Design review of a minibinder against a Sphingomonas DUF11 domain-containing protein

The starting design is a 73-residue minibinder that lays its first strand alongside a strand of its target, a DUF11 domain-containing protein from Sphingomonas. All structures and outcomes here are computed, and none has been measured in the lab.

Target sequence: MRAAWWIAATLLAATAAGAADLTITKSSTLVSDDLSLLNPRALPGAVVDYAITVRNPNPITTVVGTEVIADTIPPNVSLRVTDYGLPGSGPVEFADGNLLGLGLLGTGLSMRWTALNSTTDGIEFSNGTGWTYVPVPDAAGYDPRVRAIRVTLTGAHTTGTSYRLRFRTRIN

Starting design: QIRFIELHSPPYIRQKDKDGKTYALDLGTNEVKVFDDATYDAKTGKFVDADGNPVEPKETLTIEEYLEIEKAQ

Backbone model:
């Protein structure tokens, strides 16, 4: 059985006048559900995927625009900074579309990926200070110095629609 | 217009067991924290009960102790 992480949607009225509530679910999945991975000697190298699902529950009369997701990575894991999915797609998967849980209608948001060293795409990395760190993958594609990611999704988030971000980590 | 959302990836790998308890492997300590029916709140970085109140673990297990429980189940 794969490990699953329940994250209840909560309100963060943090940064702007007129901010609308978004429904956010965050989960983690251990890539292997072999019980031997819980052995302390086996934990280094285990792969954990994180998923963030964001739904706009607001009525159609409330405009929700660009969304910026900043996620702090735990200190004992390394982010995979090579492509999560298809070649050239970047370390963060953007899976657009979820209407009433059916996945049929896109949000209207876009995530741009260009390169690890791009200052103009929608994915930025932090090594603990600021958002200018340029990751350096090891032989397996991981960089333990990434402490946070920031993902900018531009456009207008259509009422009742959802997207999912996924990224991969490895336990150090 | 721009929404800023700050989240915390859990420092836990969580396993929900069949007896209504939540077992969470703490990646910083390599200990298993045991809760009664708790959920991780990514916005606050804390486990919460059904009412949304932060909760502390009922007990803490070594990984070896946890694996013995899994073997017995």

Binder residues Arg3, Ile5, Leu7 and Ser9 form a ladder of backbone hydrogen bonds with the target from Thr66 to Thr72, and the side chains of Ile5 and Leu7 rest on target Ile24. Further along the binder, Leu27 meets target Asn76 and Ile171, while the helix lies against the target loop from Leu38 to Pro40. This design is the first running best.

1. The variant combining I2F, F4L and D41F underperforms the start in silico. In the start, binder Ile2 and Phe4 lean on target Thr66 and Val68, and binder Asp41 only grazes target Thr10. The variant cannot be placed on the target with confidence, so its contacts are unknown. Disturbed strand pairing is plausible, but no single edit can be blamed.

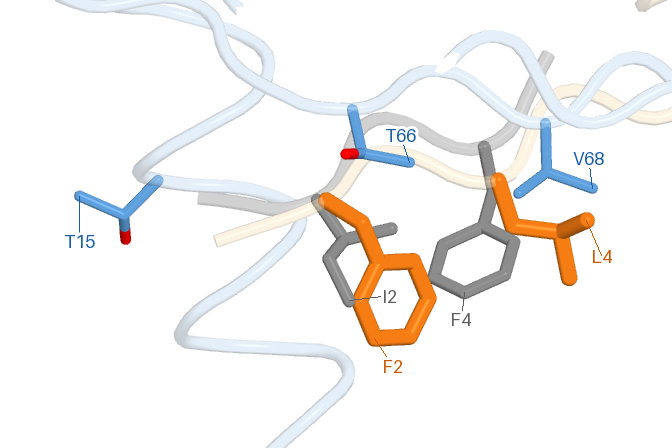
I2F and F4L are shown with old side chains in gray, new ones in orange, and target Thr15, Thr66 and Val68 in blue. Dashes in these pictures mark polar contacts in a single prediction; only those that persist from model to model count as bonds in the text.

2. R3V is predicted to be harmless but brings no gain, so it is not kept. Valine gives up arginine's contacts with target Ala19, Ala20, Val63, Val64 and Glu67 and touches target Leu22 instead. The backbone bonds to target Thr66 and Val68 survive, suggesting that strand pairing, which suits valine, matters more here than the long side chain.

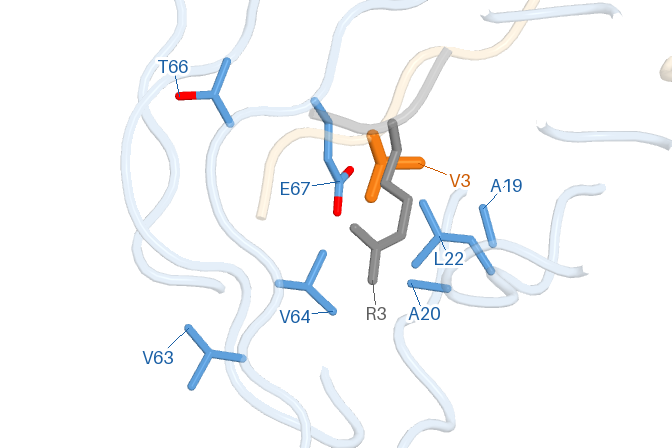
R3V is shown with target Ala19, Leu22, Val64 and Glu67.

3. Together, R14S, Y66F and I69K leave the modelled interface about as good as before, and the start remains the running best. Binder position 14 loses target Trp5, the ring at 66 moves from target Leu38 to Leu37, and position 69 has no lasting partner either way. The binder resettles with more contact on target Leu37, which may offset the losses.

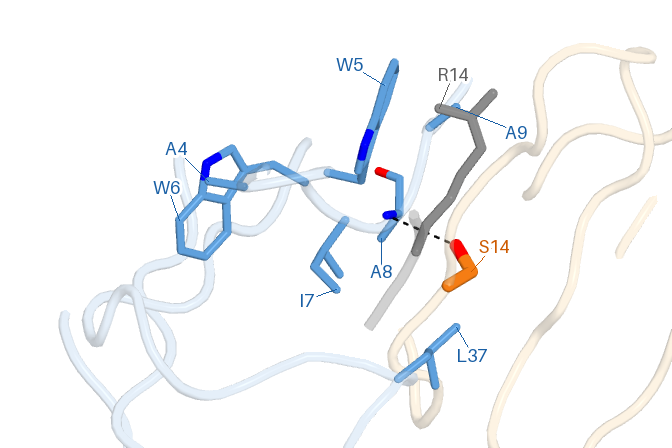
R14S is shown with target Trp5, Ala9 and Leu37.

4. With N30Y, the modelled interface improves greatly, and this variant becomes the running best. Binder Asn30 has no stable contact, whereas tyrosine lies against target Asn76 and hydrogen-bonds to the backbone of target Asn172. A longer ring with a polar tip probably supplies a new anchor. The binder also moves, bringing Ile13 onto target Ala42 while giving up hydrogen bonds to target Tyr50 and Asp71.

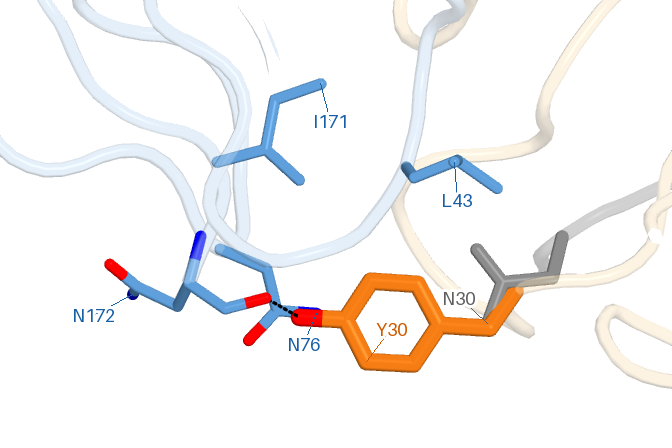
N30Y is shown with target Leu43, Asn76, Ile171 and Asn172.

5. L27M is expected to hurt badly and is dropped. Binder Leu27 nestles among target Pro74, Pro75, Val77 and Ile171, with its backbone bonded to target Asn76. Methionine keeps only Val77 and Ile171, and the binder changes position. The site seems to need leucine's branched shape, which a flexible side chain of similar hydrophobicity does not reproduce.

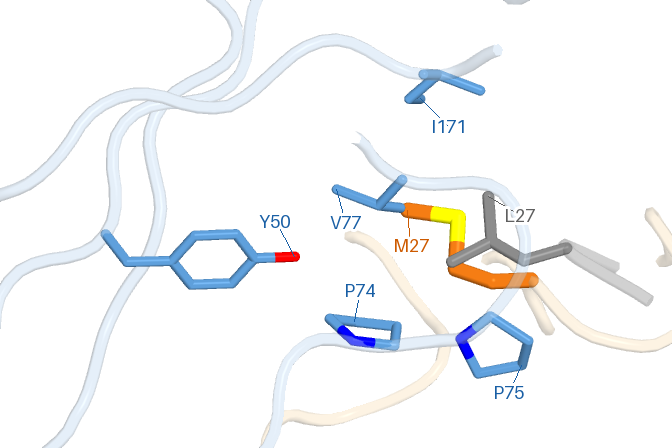
L27M is shown with target Pro74, Pro75, Val77 and Ile171.

6. R14S alone is computed to be neutral, and the running best stands. Binder Arg14 now only brushes target Ala3 and Trp5, and serine makes no consistent contact, so there is apparently little to lose.

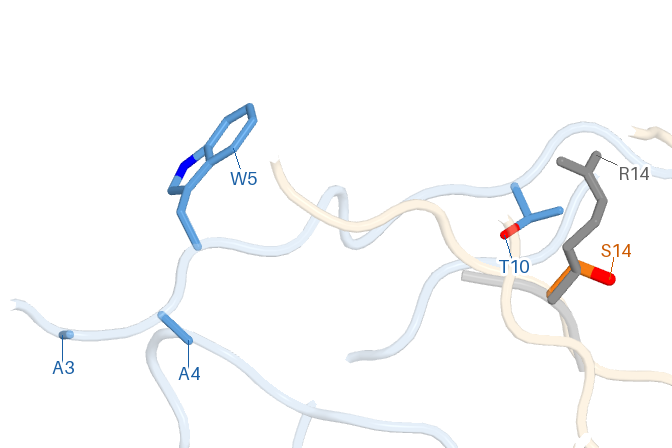
R14S is shown with target Ala3, Ala4, Trp5 and Thr10.

7. Q73E makes no appreciable difference in silico and is not carried forward. Neither glutamine nor glutamate at the binder's end holds on to the target. Elsewhere, binder His8 picks up target Thr72 and binder Gln15 reaches target Trp5, without evident benefit.

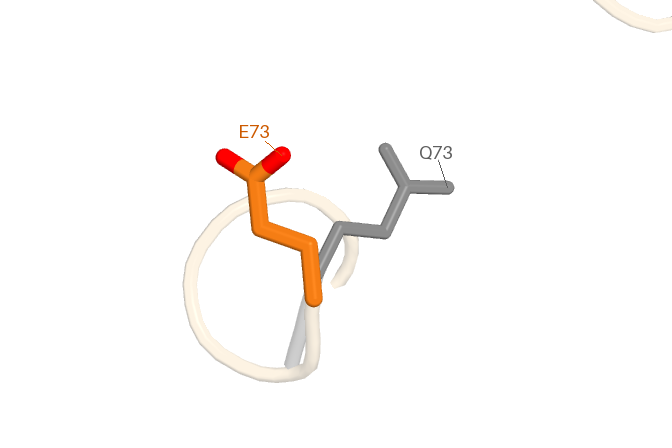
Q73E is shown with no target residue near enough to draw.

8. F47Y is predicted to be harmful, so phenylalanine stays. Neither ring engages the target, and direct contacts do not explain the result. The added hydroxyl may disturb the binder's own packing, since the binder sits differently and its Gln15 loses target Pro40 and Arg41.

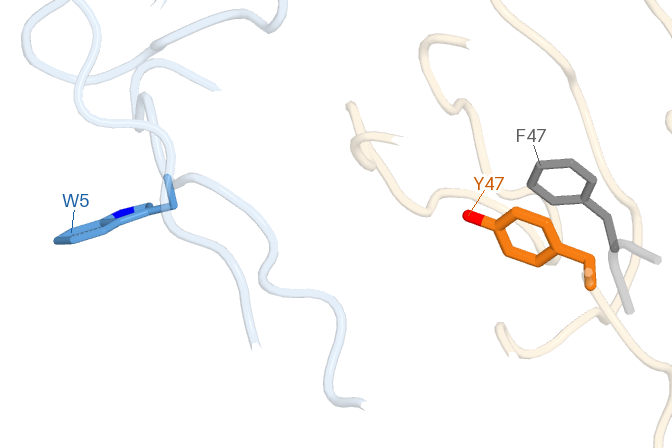
F47Y is shown with target Trp5.

9. E70I outperforms the running best in silico and is kept alongside N30Y. Binder Glu70 forms a salt bridge with target Arg41. Isoleucine sacrifices that bridge but still lies against the arginine, and it also reaches target Leu43. Covering nonpolar surface is probably worth more here than the charge pair, even though binder Ile63 and Tyr66 lose some packing.

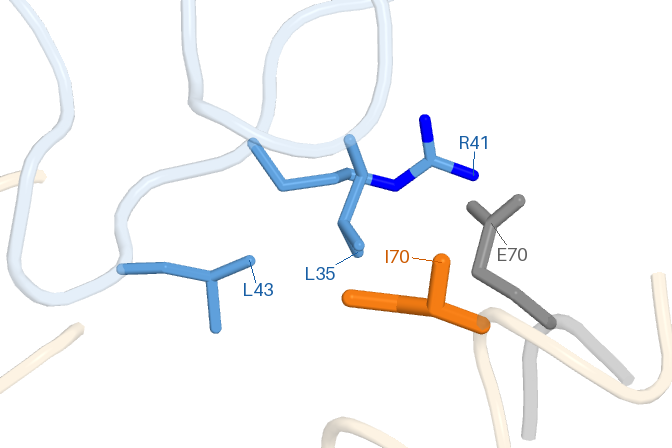
E70I is shown with target Leu35, Arg41 and Leu43.

10. The combination of Y30W, Y40N and I63V is computed to be strongly unfavorable and is set aside. Binder Trp30 touches target Pro44, Asn76, Ile171 and Asn172 but lacks tyrosine's hydrogen bond to the Asn172 backbone. Binder Val63 retains target Pro44, and position 40 stays out of the interface. The binder is displaced, and its Leu27 loses target Ile171. The bulkier ring could be responsible, as could a fold weakened by removing Tyr40; the variant does not separate them.

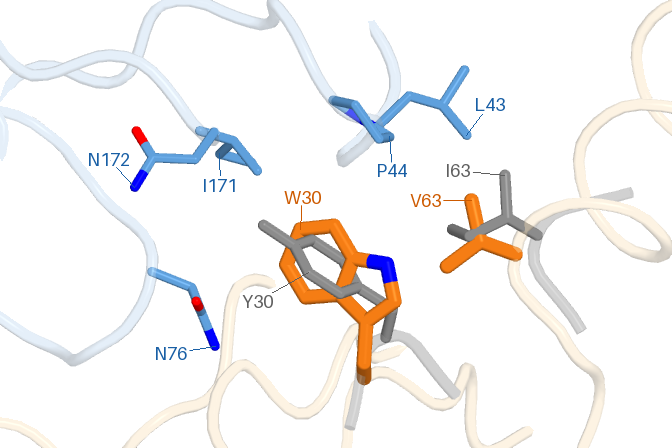
Y30W and I63V are shown with target Pro44, Asn76, Ile171 and Asn172.

11. R14S, G28K and Q73E together are expected to help, and all three enter the running best. Binder Lys28 rests on target Pro75, which glycine only skims, and binder Glu73 forms a salt bridge with target Arg41. Position 14 has no regular partner before or after. R14S and Q73E are each neutral in variants 6 and 7, which might point to G28K. However, those variants still carry Glu70, whose removal may free the arginine for Glu73, so the credit remains unassigned.

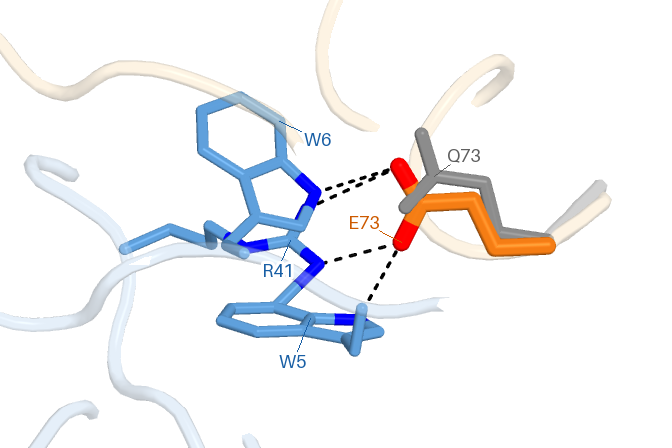
Q73E is shown with target Trp5, Trp6 and Arg41.

12. I2Y is predicted to be harmless, with no advantage to carry forward. Tyrosine keeps isoleucine's contact with target Thr66 and adds target Val68. Extra surface at this end of the paired strand appears to count for little.

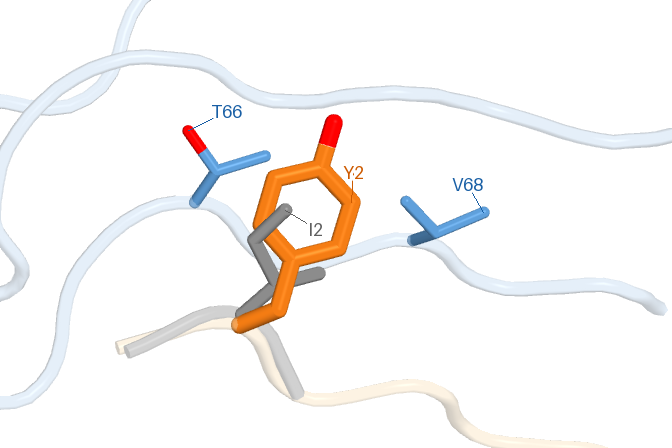
I2Y is shown with target Thr66 and Val68.

13. With H8A, Q15L and I70W, the modelled interface deteriorates sharply, and none is kept. Binder Gln15 hydrogen-bonds to the backbone of target Pro40 and Ala42, which leucine's side chain cannot do, and its contacts with target Trp6 and Leu30 also vanish. Binder Trp70 loses target Leu43, while position 8 stays marginal. The salt bridges to target Asp21 and Arg41 disappear too. The edits at 15 and 70 are the likelier causes, though neither is isolated.

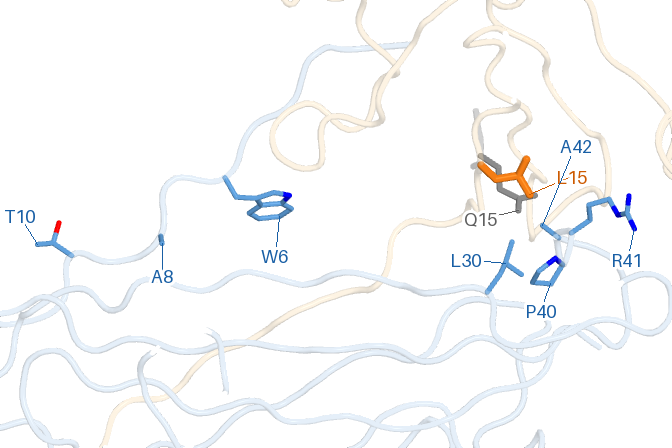
Q15L is shown with target Trp6, Leu30, Pro40, Arg41 and Ala42.

14. I13L performs about level with the running best in silico, and isoleucine stays. Leucine lets go of target Ala42 but still covers target Val48 and Ile171, so this nonpolar patch seems to accept either isomer.

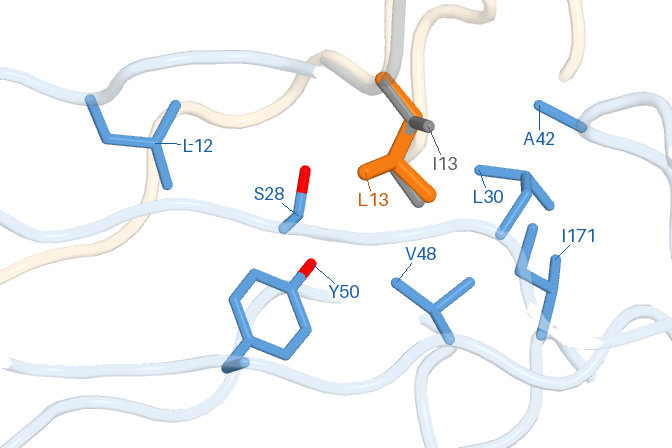
I13L is shown with target Ala42, Val48 and Ile171.

15. Q15Y is computed to be unfavorable and is not adopted. Tyrosine lies against target Leu30, Arg41 and Ala42, but loses target Trp6 and glutamine's hydrogen bonds to the Pro40 and Ala42 backbone. This single edit suggests that ring packing cannot replace a well-placed amide at this loop.

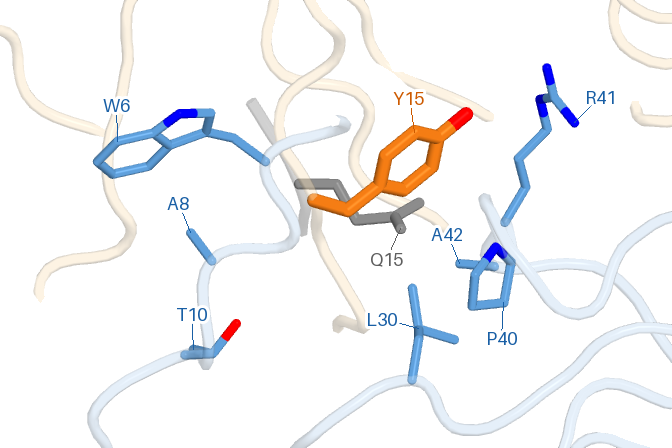
Q15Y is shown with target Trp6, Leu30, Pro40, Arg41 and Ala42.

16. The variant with Q15N, K18M and Y66I is expected to hurt, leaving the running best unchanged. Binder Asn15 keeps only target Leu30, probably because its shorter amide cannot reach the loop backbone. Binder Met18 gains target Asn39, and binder Ile66 retains target Leu43 while its neighbors Leu67 and Ile70 lose it. New polar contacts from binder Asp17 to target Asn39 and Arg41 apparently do not compensate. The result fits a preference for Gln15, although the other edits may contribute.

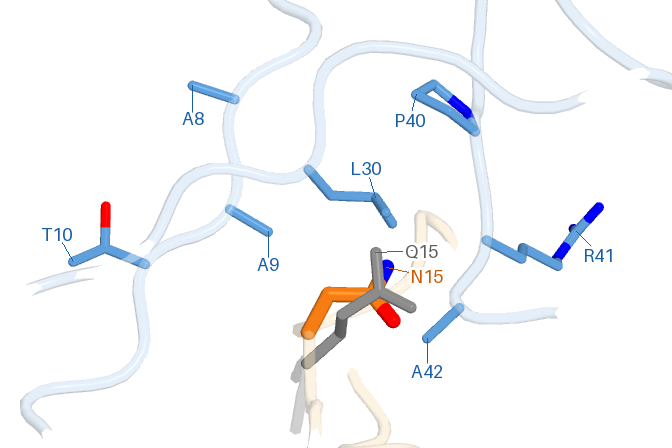
Q15N is shown with target Leu30, Pro40, Arg41 and Ala42.

The overall best is variant 11, which carries R14S, G28K, N30Y, E70I and Q73E. It far outperforms the start in silico, and its interface is predicted with confidence.

Final design: QIRFIELHSPPYISQKDKDGKTYALDLKTYEVKVFDDATYDAKTGKFVDADGNPVEPKETLTIEEYLEIIKAE

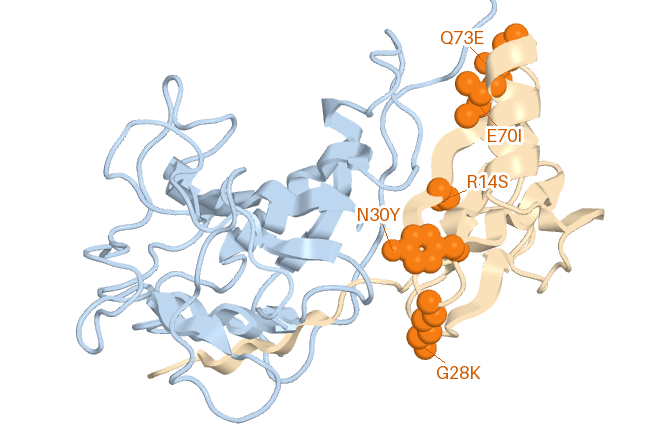
The final complex is shown with the target in pale blue, the binder in pale orange and the side chains that differ from the start as orange spheres.

For this target, the predictions favor a binder strand paired with target Thr66 to Thr72, with aliphatic side chains at binder positions 5 and 7 covering target Ile24 and Ile69. Those side chains are not varied, so their role is inferred from structure. The clearest single-edit preferences on the binder are Tyr30, whose hydroxyl can reach the backbone of target Asn172, and Leu27, which fits between the target's Pro74 to Val77 stretch and its Ile171.

At the target loop from Pro40 to Pro44, the predictions favor binder Gln15 for backbone hydrogen bonds and a largely nonpolar helix face, including Ile70, over target Leu43. Binder Lys28 and Glu73 are supported only as part of a combination. Binder positions 2, 3, 13 and 14 tolerate the single edits tried, without gain.

The predictions argue against methionine at binder position 27, against trading the hydrogen bonds at 15 or 30 for bulk, and against assuming that a residue outside the interface, such as binder Phe47, is free to change.